The target is a bacterial tRNA (guanosine(18)-2'-O)-methyltransferase.

Target sequence: MRKLVGAERIERWAKYRPPHRFPIAAVLDNIRSAYNVGAMFRTAECAYIAKLVLCGITARPPHRKVEKTALGTTQRVPWEYFADTLDAVRHLKEHGWTVAALEITDESVPIQTVQRTHFPLALVIGNEVTGVDDRVLAASDIVLEIPQFGEKESLNVAVAFGVALYLLLEKVR

Starting minibinder sequence: MKFEDHPEELQELARQVARLIEEAERDGKFIEADVIFLHWWHRVIMNGTPLTKHERDILAARIERLVRKGQ

Predicted structure:
Amino acid sequence: MRKLVGAERIERWAKYRPPHRFPIAAVLDNIRSAYNVGAMFRTAECAYIAKLVLCGITARPPHRKVEKTALGTTQRVPWEYFADTLDAVRHLKEHGWTVAALEITDESVPIQTVQRTHFPLALVIGNEVTGVDDRVLAASDIVLEIPQFGEKESLNVAVAFGVALYLLLEKVR
Amino acid sequence: MKFEDHPEELQELARQVARLIEEAERDGKFIEADVIFLHWWHRVIMNGTPLTKHERDILAARIERLVRKGQ
Repeated sequence: MRKLVGAERIERWAKYRPPHRFPIAAVLDNIRSAYNVGAMFRTAECAYIAKLVLCGITARPPHRKVEKTALGTTQRVPWEYFADTLDAVRHLKEHGWTVAALEITDESVPIQTVQRTHFPLALVIGNEVTGVDDRVLAASDIVLEIPQFGEKESLNVAVAFGVALYLLLEKVR
Repeated sequence: MKFEDHPEELQELARQVARLIEEAERDGKFIEADVIFLHWWHRVIMNGTPLTKHERDILAARIERLVRKGQ
């Protein structure tokens, strides 16, 4: 057994990569940490999603801290910016996206219950401290949670993003 | 499963999706999410992925709306 390295990994992924990005977008609702934004770019490229929508205070490329963790993926993942997350959500809905907020609420459902008929899907990821904006939650078509079983109720936002994306990928890959 | 193993109804839906993709590439008349939807579902069907009746009904309805929108 031998670890694959460098170009061997790239060749492996090209064998399985579909001709078009998966029908998933992500909306970054006022993400505070530029390091988290860069990590999300890297994850978005690995998951091969359609685009990132950066909103409000969310750091935008070029940005030193974003580039440090994105490791070049800001040049590959399509992205756009909206000053107000609610405008981004309205725009996405007008353009045929189902908008799903990633948040734990009294009305949220497990992310695993999403059906293929809900795609193309735009997943909203909220601020590290305050979560998804209440107006954005109200405008969302669905509210999804990653079920938690331990005595710690929250994941780091970049970790939650990775978990959520790969759970959604199982529906569309 | 191969594309040919799908019911004829589903094979026809795939042909309709392919025609809409050609129209989208030629005319540029469909919005981003519709183009993403068409490419994704075309791949799903061509790969032989089984679809439930509910999924087929929803796919057919969305395709019908896109056909009317293109007219």

All structures here are predicted, and every effect on binding is computed from them rather than measured.

## Round 1: F37N and W40L

Do the predictions make the binder variant F37N/W40L worth synthesizing for tighter binding?

No, it is predicted to bind worse than the starting design, which remains the running best. On the binder's second helix, F37 rests against target P120, while W40 touches target P23, R116, F119 and V172 and hydrogen-bonds to the V172 backbone. The variant cannot be placed reliably on the target. Losing both aromatic rings plausibly leaves this largely nonpolar patch poorly covered.

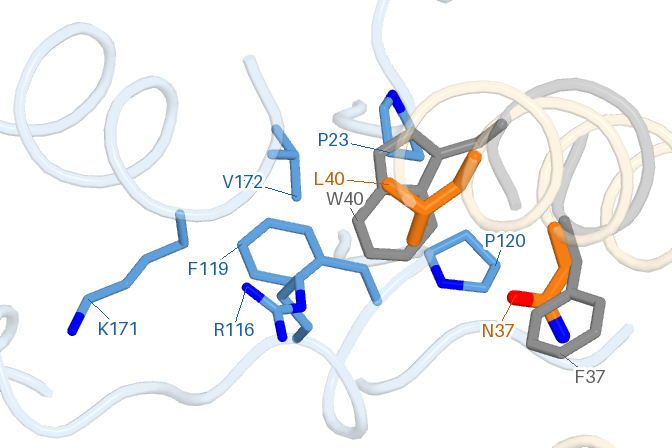
F37N and W40L, with old side chains in gray, new ones in orange, and target residues including P23, P120 and V172 in blue. Only one of the repeated predictions is pictured each time, with dashes for its possible hydrogen bonds; a bond that most other predictions lack is treated as absent in the text.

## Round 2: I58Q

If I introduce I58Q, does predicted binding go down?

No, it holds about steady. I58, on the binder's third helix, lies against target T117, and glutamine does the same. This contact apparently accepts a polar side chain as well as a nonpolar one. The running best keeps I58.

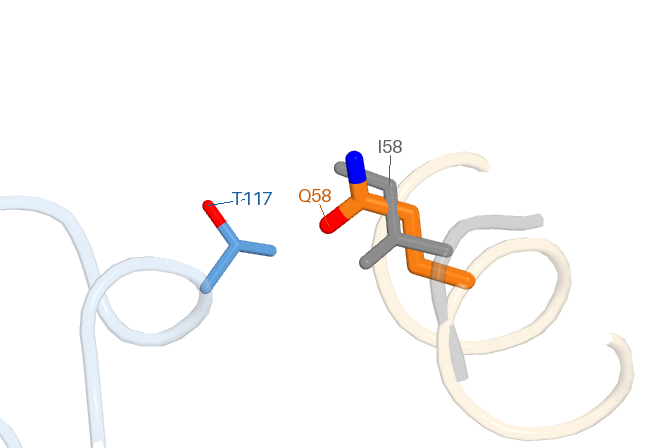
I58Q beside target T117.

## Round 3: E32R

Should I expect E32R to leave binding intact, or change it?

Expect a large change for the worse. E32, on the binder's second helix, lies against target K51 and forms a salt bridge with it. Arginine would put a positive charge beside that positive lysine. Repulsion is a likely explanation, though the variant has no trustworthy modelled complex to confirm it.

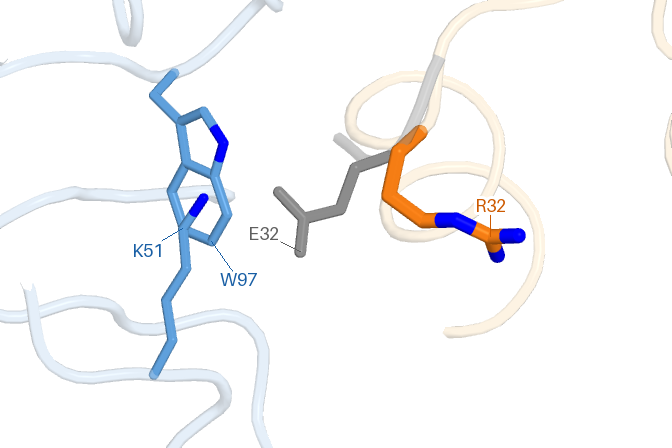
E32R with target K51 and W97.

## Round 4: W40L

Could W40L alone cost the binder some of its predicted grip?

Yes, the modelled grip loosens, even with binder F37 in place, and the binder's position becomes uncertain. Leucine is nonpolar, but it lacks tryptophan's broad face and its hydrogen bond to the target V172 backbone. It probably spans the patch around target P23 and V172 less well.

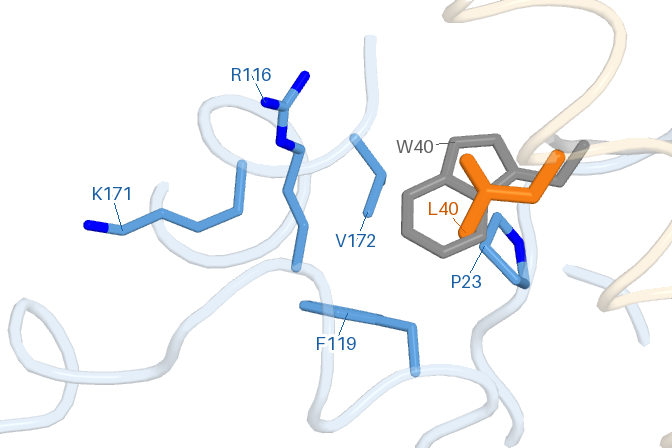
W40L among target P23, R116, F119 and V172.

## Round 5: E32D and E55L

Would the E32D/E55L variant be expected to bind less well than the running best?

Yes, far less well, by prediction. Binder E32 pairs with target K51, and E55, on the third helix, pairs with target R116 while touching T117. Aspartate keeps the charge but shortens the reach, and leucine removes the charge altogether. Either salt bridge could suffer, but no dependable complex emerges, and the two effects cannot be separated.

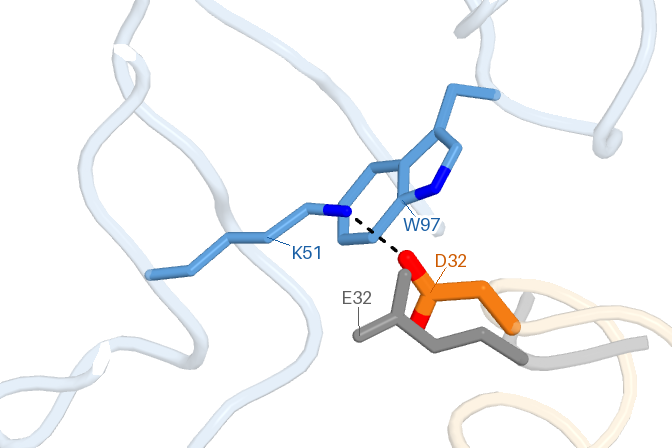
E32D near target K51 and W97.

## Round 6: H39M and R62M

Do H39M and R62M compromise predicted binding relative to the running best?

Yes, severely. H39, on the binder's second helix, sits against target H20 and hydrogen-bonds to it, whereas R62, on the third, only grazes target G96, F119 and P120. Methionine is a poor hydrogen-bond partner, which may matter at position 39. However, the variant's placement is unresolved, and losing the charge at position 62 could also contribute.

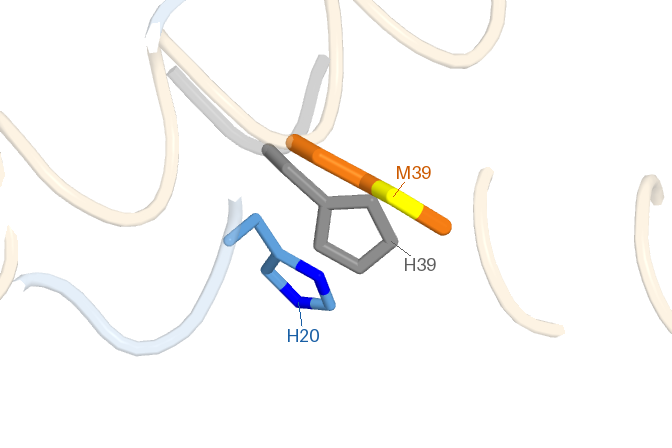
H39M beside target H20.

## Round 7: W40F and V44L

Do the predictions make W40F/V44L worth synthesizing for tighter binding?

Yes, it is predicted to bind far better, and both swaps enter the running best. Binder F40 still meets target P23, R116 and V172, but gives up tryptophan's contact with F119 and its hydrogen bond. One helical turn along, L44 brushes target R116 and V172, where valine brushed only R116. Binder I36 also loses contact with target P120.

These contacts do not readily explain the gain. A compact ring beside a longer aliphatic side chain may fit better, but neither swap can be credited alone.

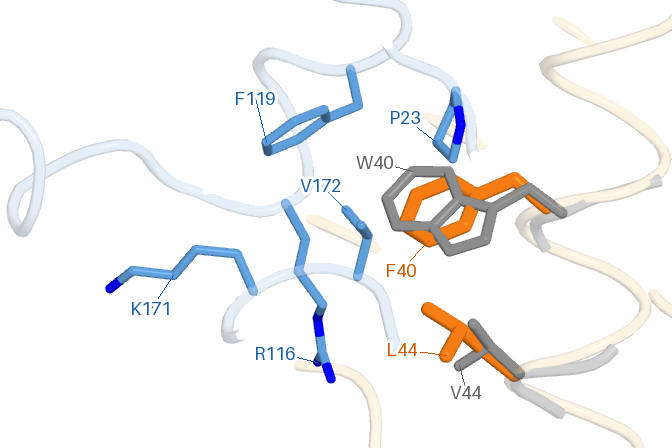
W40F and V44L with target P23, R116, F119 and V172.

## Round 8: W41E

If I now introduce W41E, does computed binding go down?

Yes, it drops sharply. W41, on the binder's second helix, leans against target R116. Glutamate might seem a natural partner for arginine, yet the variant finds no convincing position on the target. This suggests that the broad ring, a good surface for arginine to lie against, is more useful here than an opposite charge.

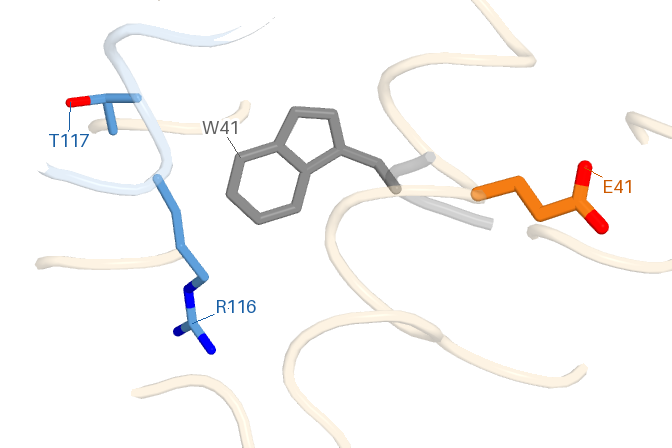
W41E, laid onto the earlier design's pose, near target R116 and T117.

## Round 9: F40V and E55F

Should I expect F40V with E55F to leave binding intact, or change it?

Expect much weaker binding. Valine is probably too short to fill the space binder F40 occupies among target P23, R116 and V172. Phenylalanine at binder position 55 cannot reproduce the salt bridge to target R116. Either loss could account for the result, and the modelled complex is too uncertain to tell them apart.

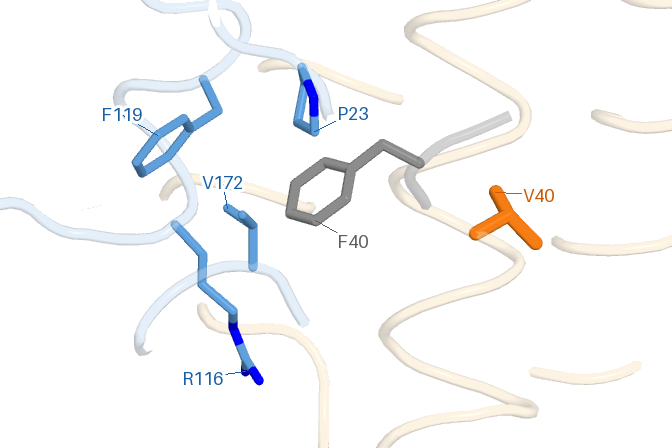
F40V, overlaid on the earlier design's pose, with target P23, R116, F119 and V172.

## Round 10: H39F and R43T

Could H39F with R43T cost the binder some of its modelled grip?

Yes, a great deal of it. R43, on the binder's second helix, touches target P18 and hydrogen-bonds to the V172 backbone, a reach threonine is unlikely to match. Phenylalanine keeps a ring at binder position 39 but cannot make histidine's hydrogen bond to target H20. Both explanations are inferences, since the variant has no reliable placement.

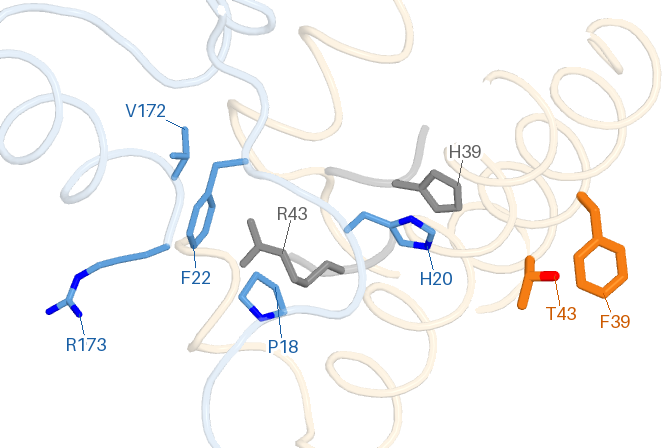
H39F and R43T, laid onto the earlier design's pose, near target P18, H20 and V172.

## Round 11: F40H and R43Y

Would the F40H/R43Y variant be predicted to bind less well than the running best?

Yes, less well. Binder H40 keeps contact with target P23 and V172, trades R116 for F22, and hydrogen-bonds to the V172 backbone. Binder Y43 lies against target P18 and P19 but loses arginine's bond to that same backbone, while binder I36 regains target P120. The new contacts apparently do not make up for a more polar ring at position 40, the missing arginine, or both.

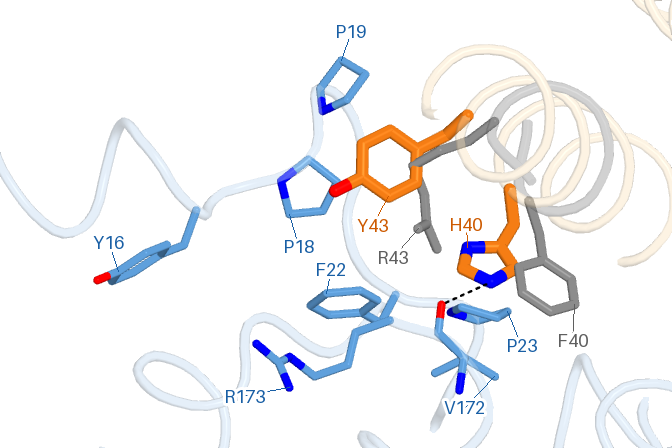
F40H and R43Y with target P18, P19, F22, P23 and V172.

## Round 12: R43L and E55K

Do R43L and E55K compromise computed binding relative to the running best?

Yes, heavily. Leucine cannot donate the hydrogen bond that binder R43 gives to the target V172 backbone. Lysine at binder position 55 turns the acidic partner of target R116 into a like charge. Both changes plausibly hurt, although the prediction settles on no clear arrangement for the pair of proteins.

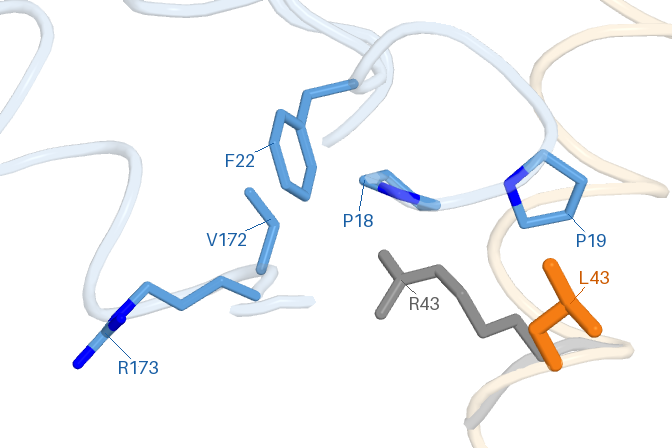
R43L, overlaid on the earlier design's pose, near target P18, F22 and V172.

## Round 13: H54E

If I introduce H54E, does predicted binding go down?

No, it stays about level. H54, on the binder's third helix, only skims target T117, and glutamate makes no lasting contact with the target. The position seems too peripheral for this change of charge to matter. The swap is not carried forward.

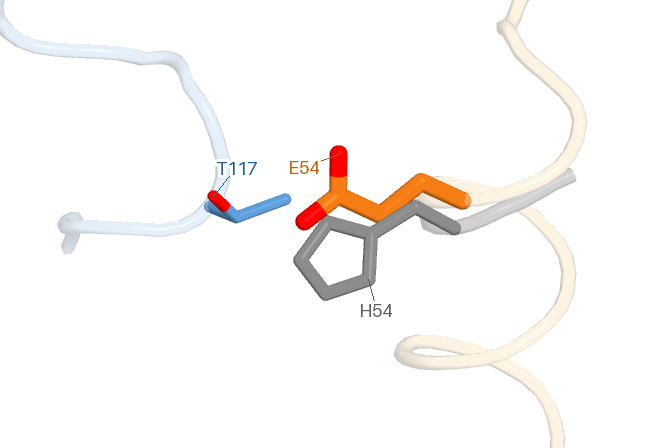
H54E near target T117.

## Round 14: I36F

Should I expect I36F to leave binding intact, or change it?

Expect it to stay essentially intact. I36, on the binder's second helix, nestles against target P23 and W97. Phenylalanine keeps both and also reaches target R21 and A50. There appears to be room for a larger nonpolar group, but touching more residues brings no clear predicted benefit, so I36 stays.

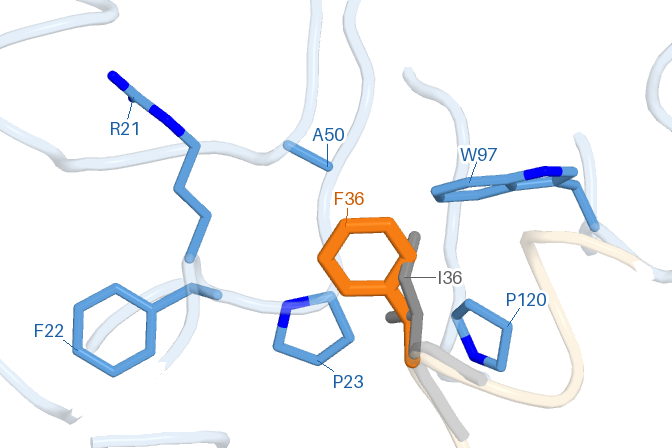
I36F among target R21, P23, A50 and W97.

## Round 15: A33G

Could A33G cost the binder some of its predicted grip?

No, the modelled grip tightens, and A33G joins the running best. Alanine, early in the binder's second helix, rests on target G96 and W97. Glycine instead forms a backbone-to-backbone hydrogen bond with target H95. Binder E32 now touches and hydrogen-bonds to target W97, keeping its salt bridge to K51 while no longer pressing against it. Binder I36 recovers target P120. Removing the methyl group probably lets this end of the helix settle more snugly.

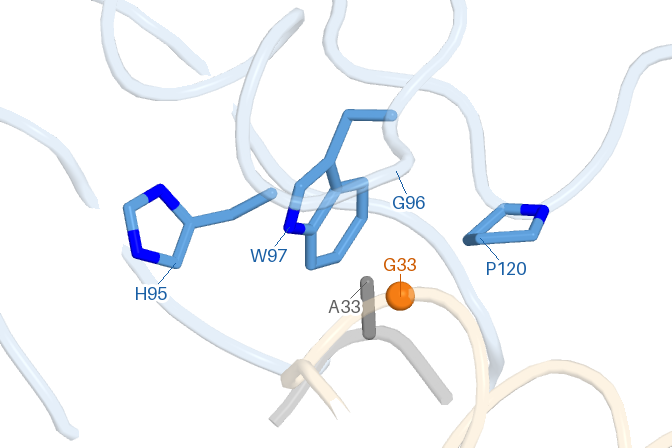
A33G with target H95, G96, W97 and P120.

## Round 16: H39L and W41L

Would the H39L/W41L variant be expected to bind less well than the running best?

Yes, its predicted binding is weaker. Binder L39 touches target H20, as histidine does, but L41 has no stable contact where tryptophan meets target R116 and T117. Binder F40 also loses target R116, although binder L59 picks up T117. Poorer coverage of R116 is a plausible cause, but this round does not isolate W41L.

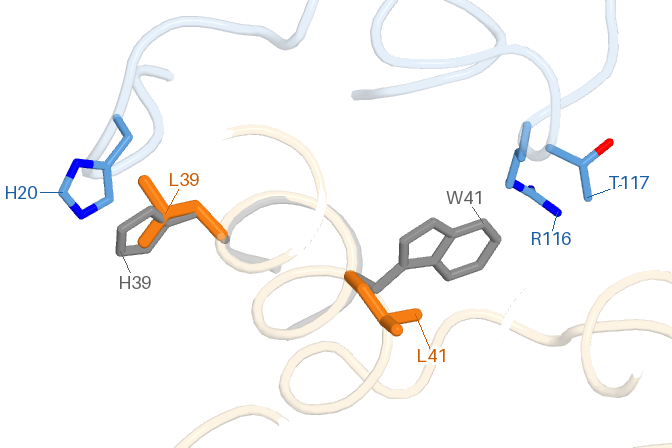
H39L and W41L with target H20, R116 and T117.

## Round 17: E32D and R43P

Do E32D and R43P compromise predicted binding relative to the running best?

Yes, by a wide margin, leaving no credible bound arrangement. Aspartate may fall short of target K51 and W97, the partners of binder E32. Proline cannot stand in for binder R43, which now touches target P18 and F22 and bonds to the V172 backbone. It also tends to break helices, so it may distort the binder itself.

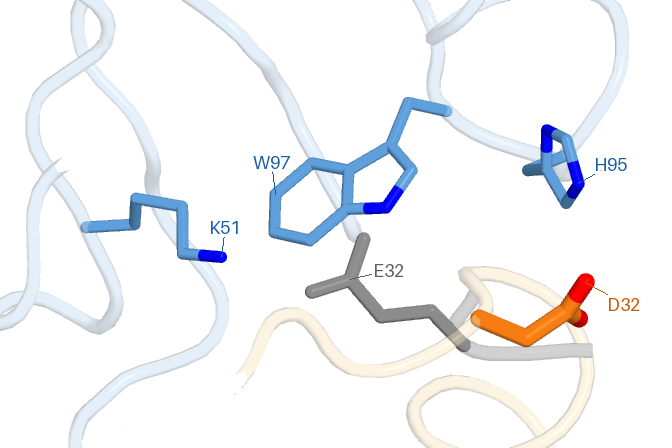
E32D near target K51, H95 and W97.

## Round 18: E32Q and I36V

Do the predictions make E32Q/I36V worth synthesizing for tighter binding?

No, it is expected to bind worse. Binder Q32 touches and hydrogen-bonds to target K51, but the salt bridge and the links to target W97 disappear. Binder V36 retains isoleucine's partners, target P23, W97 and P120, while binder W41 loses target T117. The missing charge is the likelier cause, though the smaller valine may contribute.

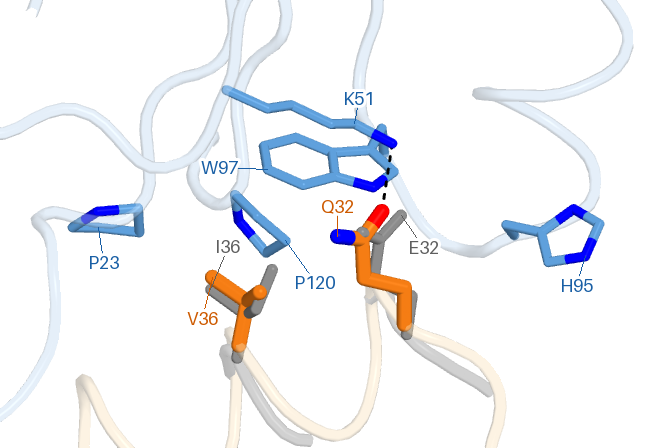
E32Q and I36V with target P23, K51, W97 and P120.

## What the predictions favor

The best design overall comes from round 15. It carries W40F, V44L and A33G and is predicted to bind far better than the starting design.

Its sequence: MKFEDHPEELQELARQVARLIEEAERDGKFIEGDVIFLHFWHRLIMNGTPLTKHERDILAARIERLVRKGQ

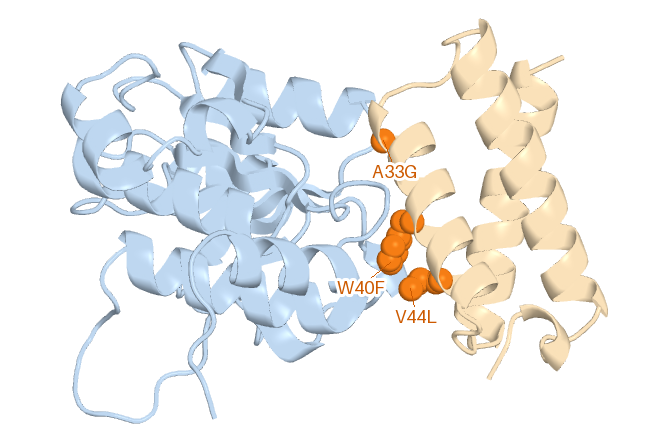
The whole final complex, with the target in pale blue, the binder in pale orange, and side chains that differ from the start as orange spheres.

The binder's second helix carries most of the interface. The predictions favor phenylalanine at position 40, against target P23, R116, F119 and V172, together with leucine at 44, and tryptophan at 41 against target R116 and T117. Glycine suits position 33, where the backbone meets target H95. Position 36 takes a nonpolar side chain, with isoleucine and phenylalanine faring similarly.

Around this core, the favored polar pairs are binder E32 with target K51 and W97, binder E55 with target R116, binder H39 with target H20, and binder R43 with the target V172 backbone. The evidence for positions 39, 43 and 55 comes only from paired swaps. Binder loop residues I31 and P50 contact target H95 and R116, respectively, but are untested, while binder positions 54 and 58 tolerate the polar replacements tried.

The predictions argue against a positive charge at binder position 32, leucine at 40 and glutamate at 41. More tentatively, they discourage shortening or neutralizing E32, removing the acid at 55, replacing H39 or R43, and trading the rings at 40 and 41 for smaller aliphatic side chains.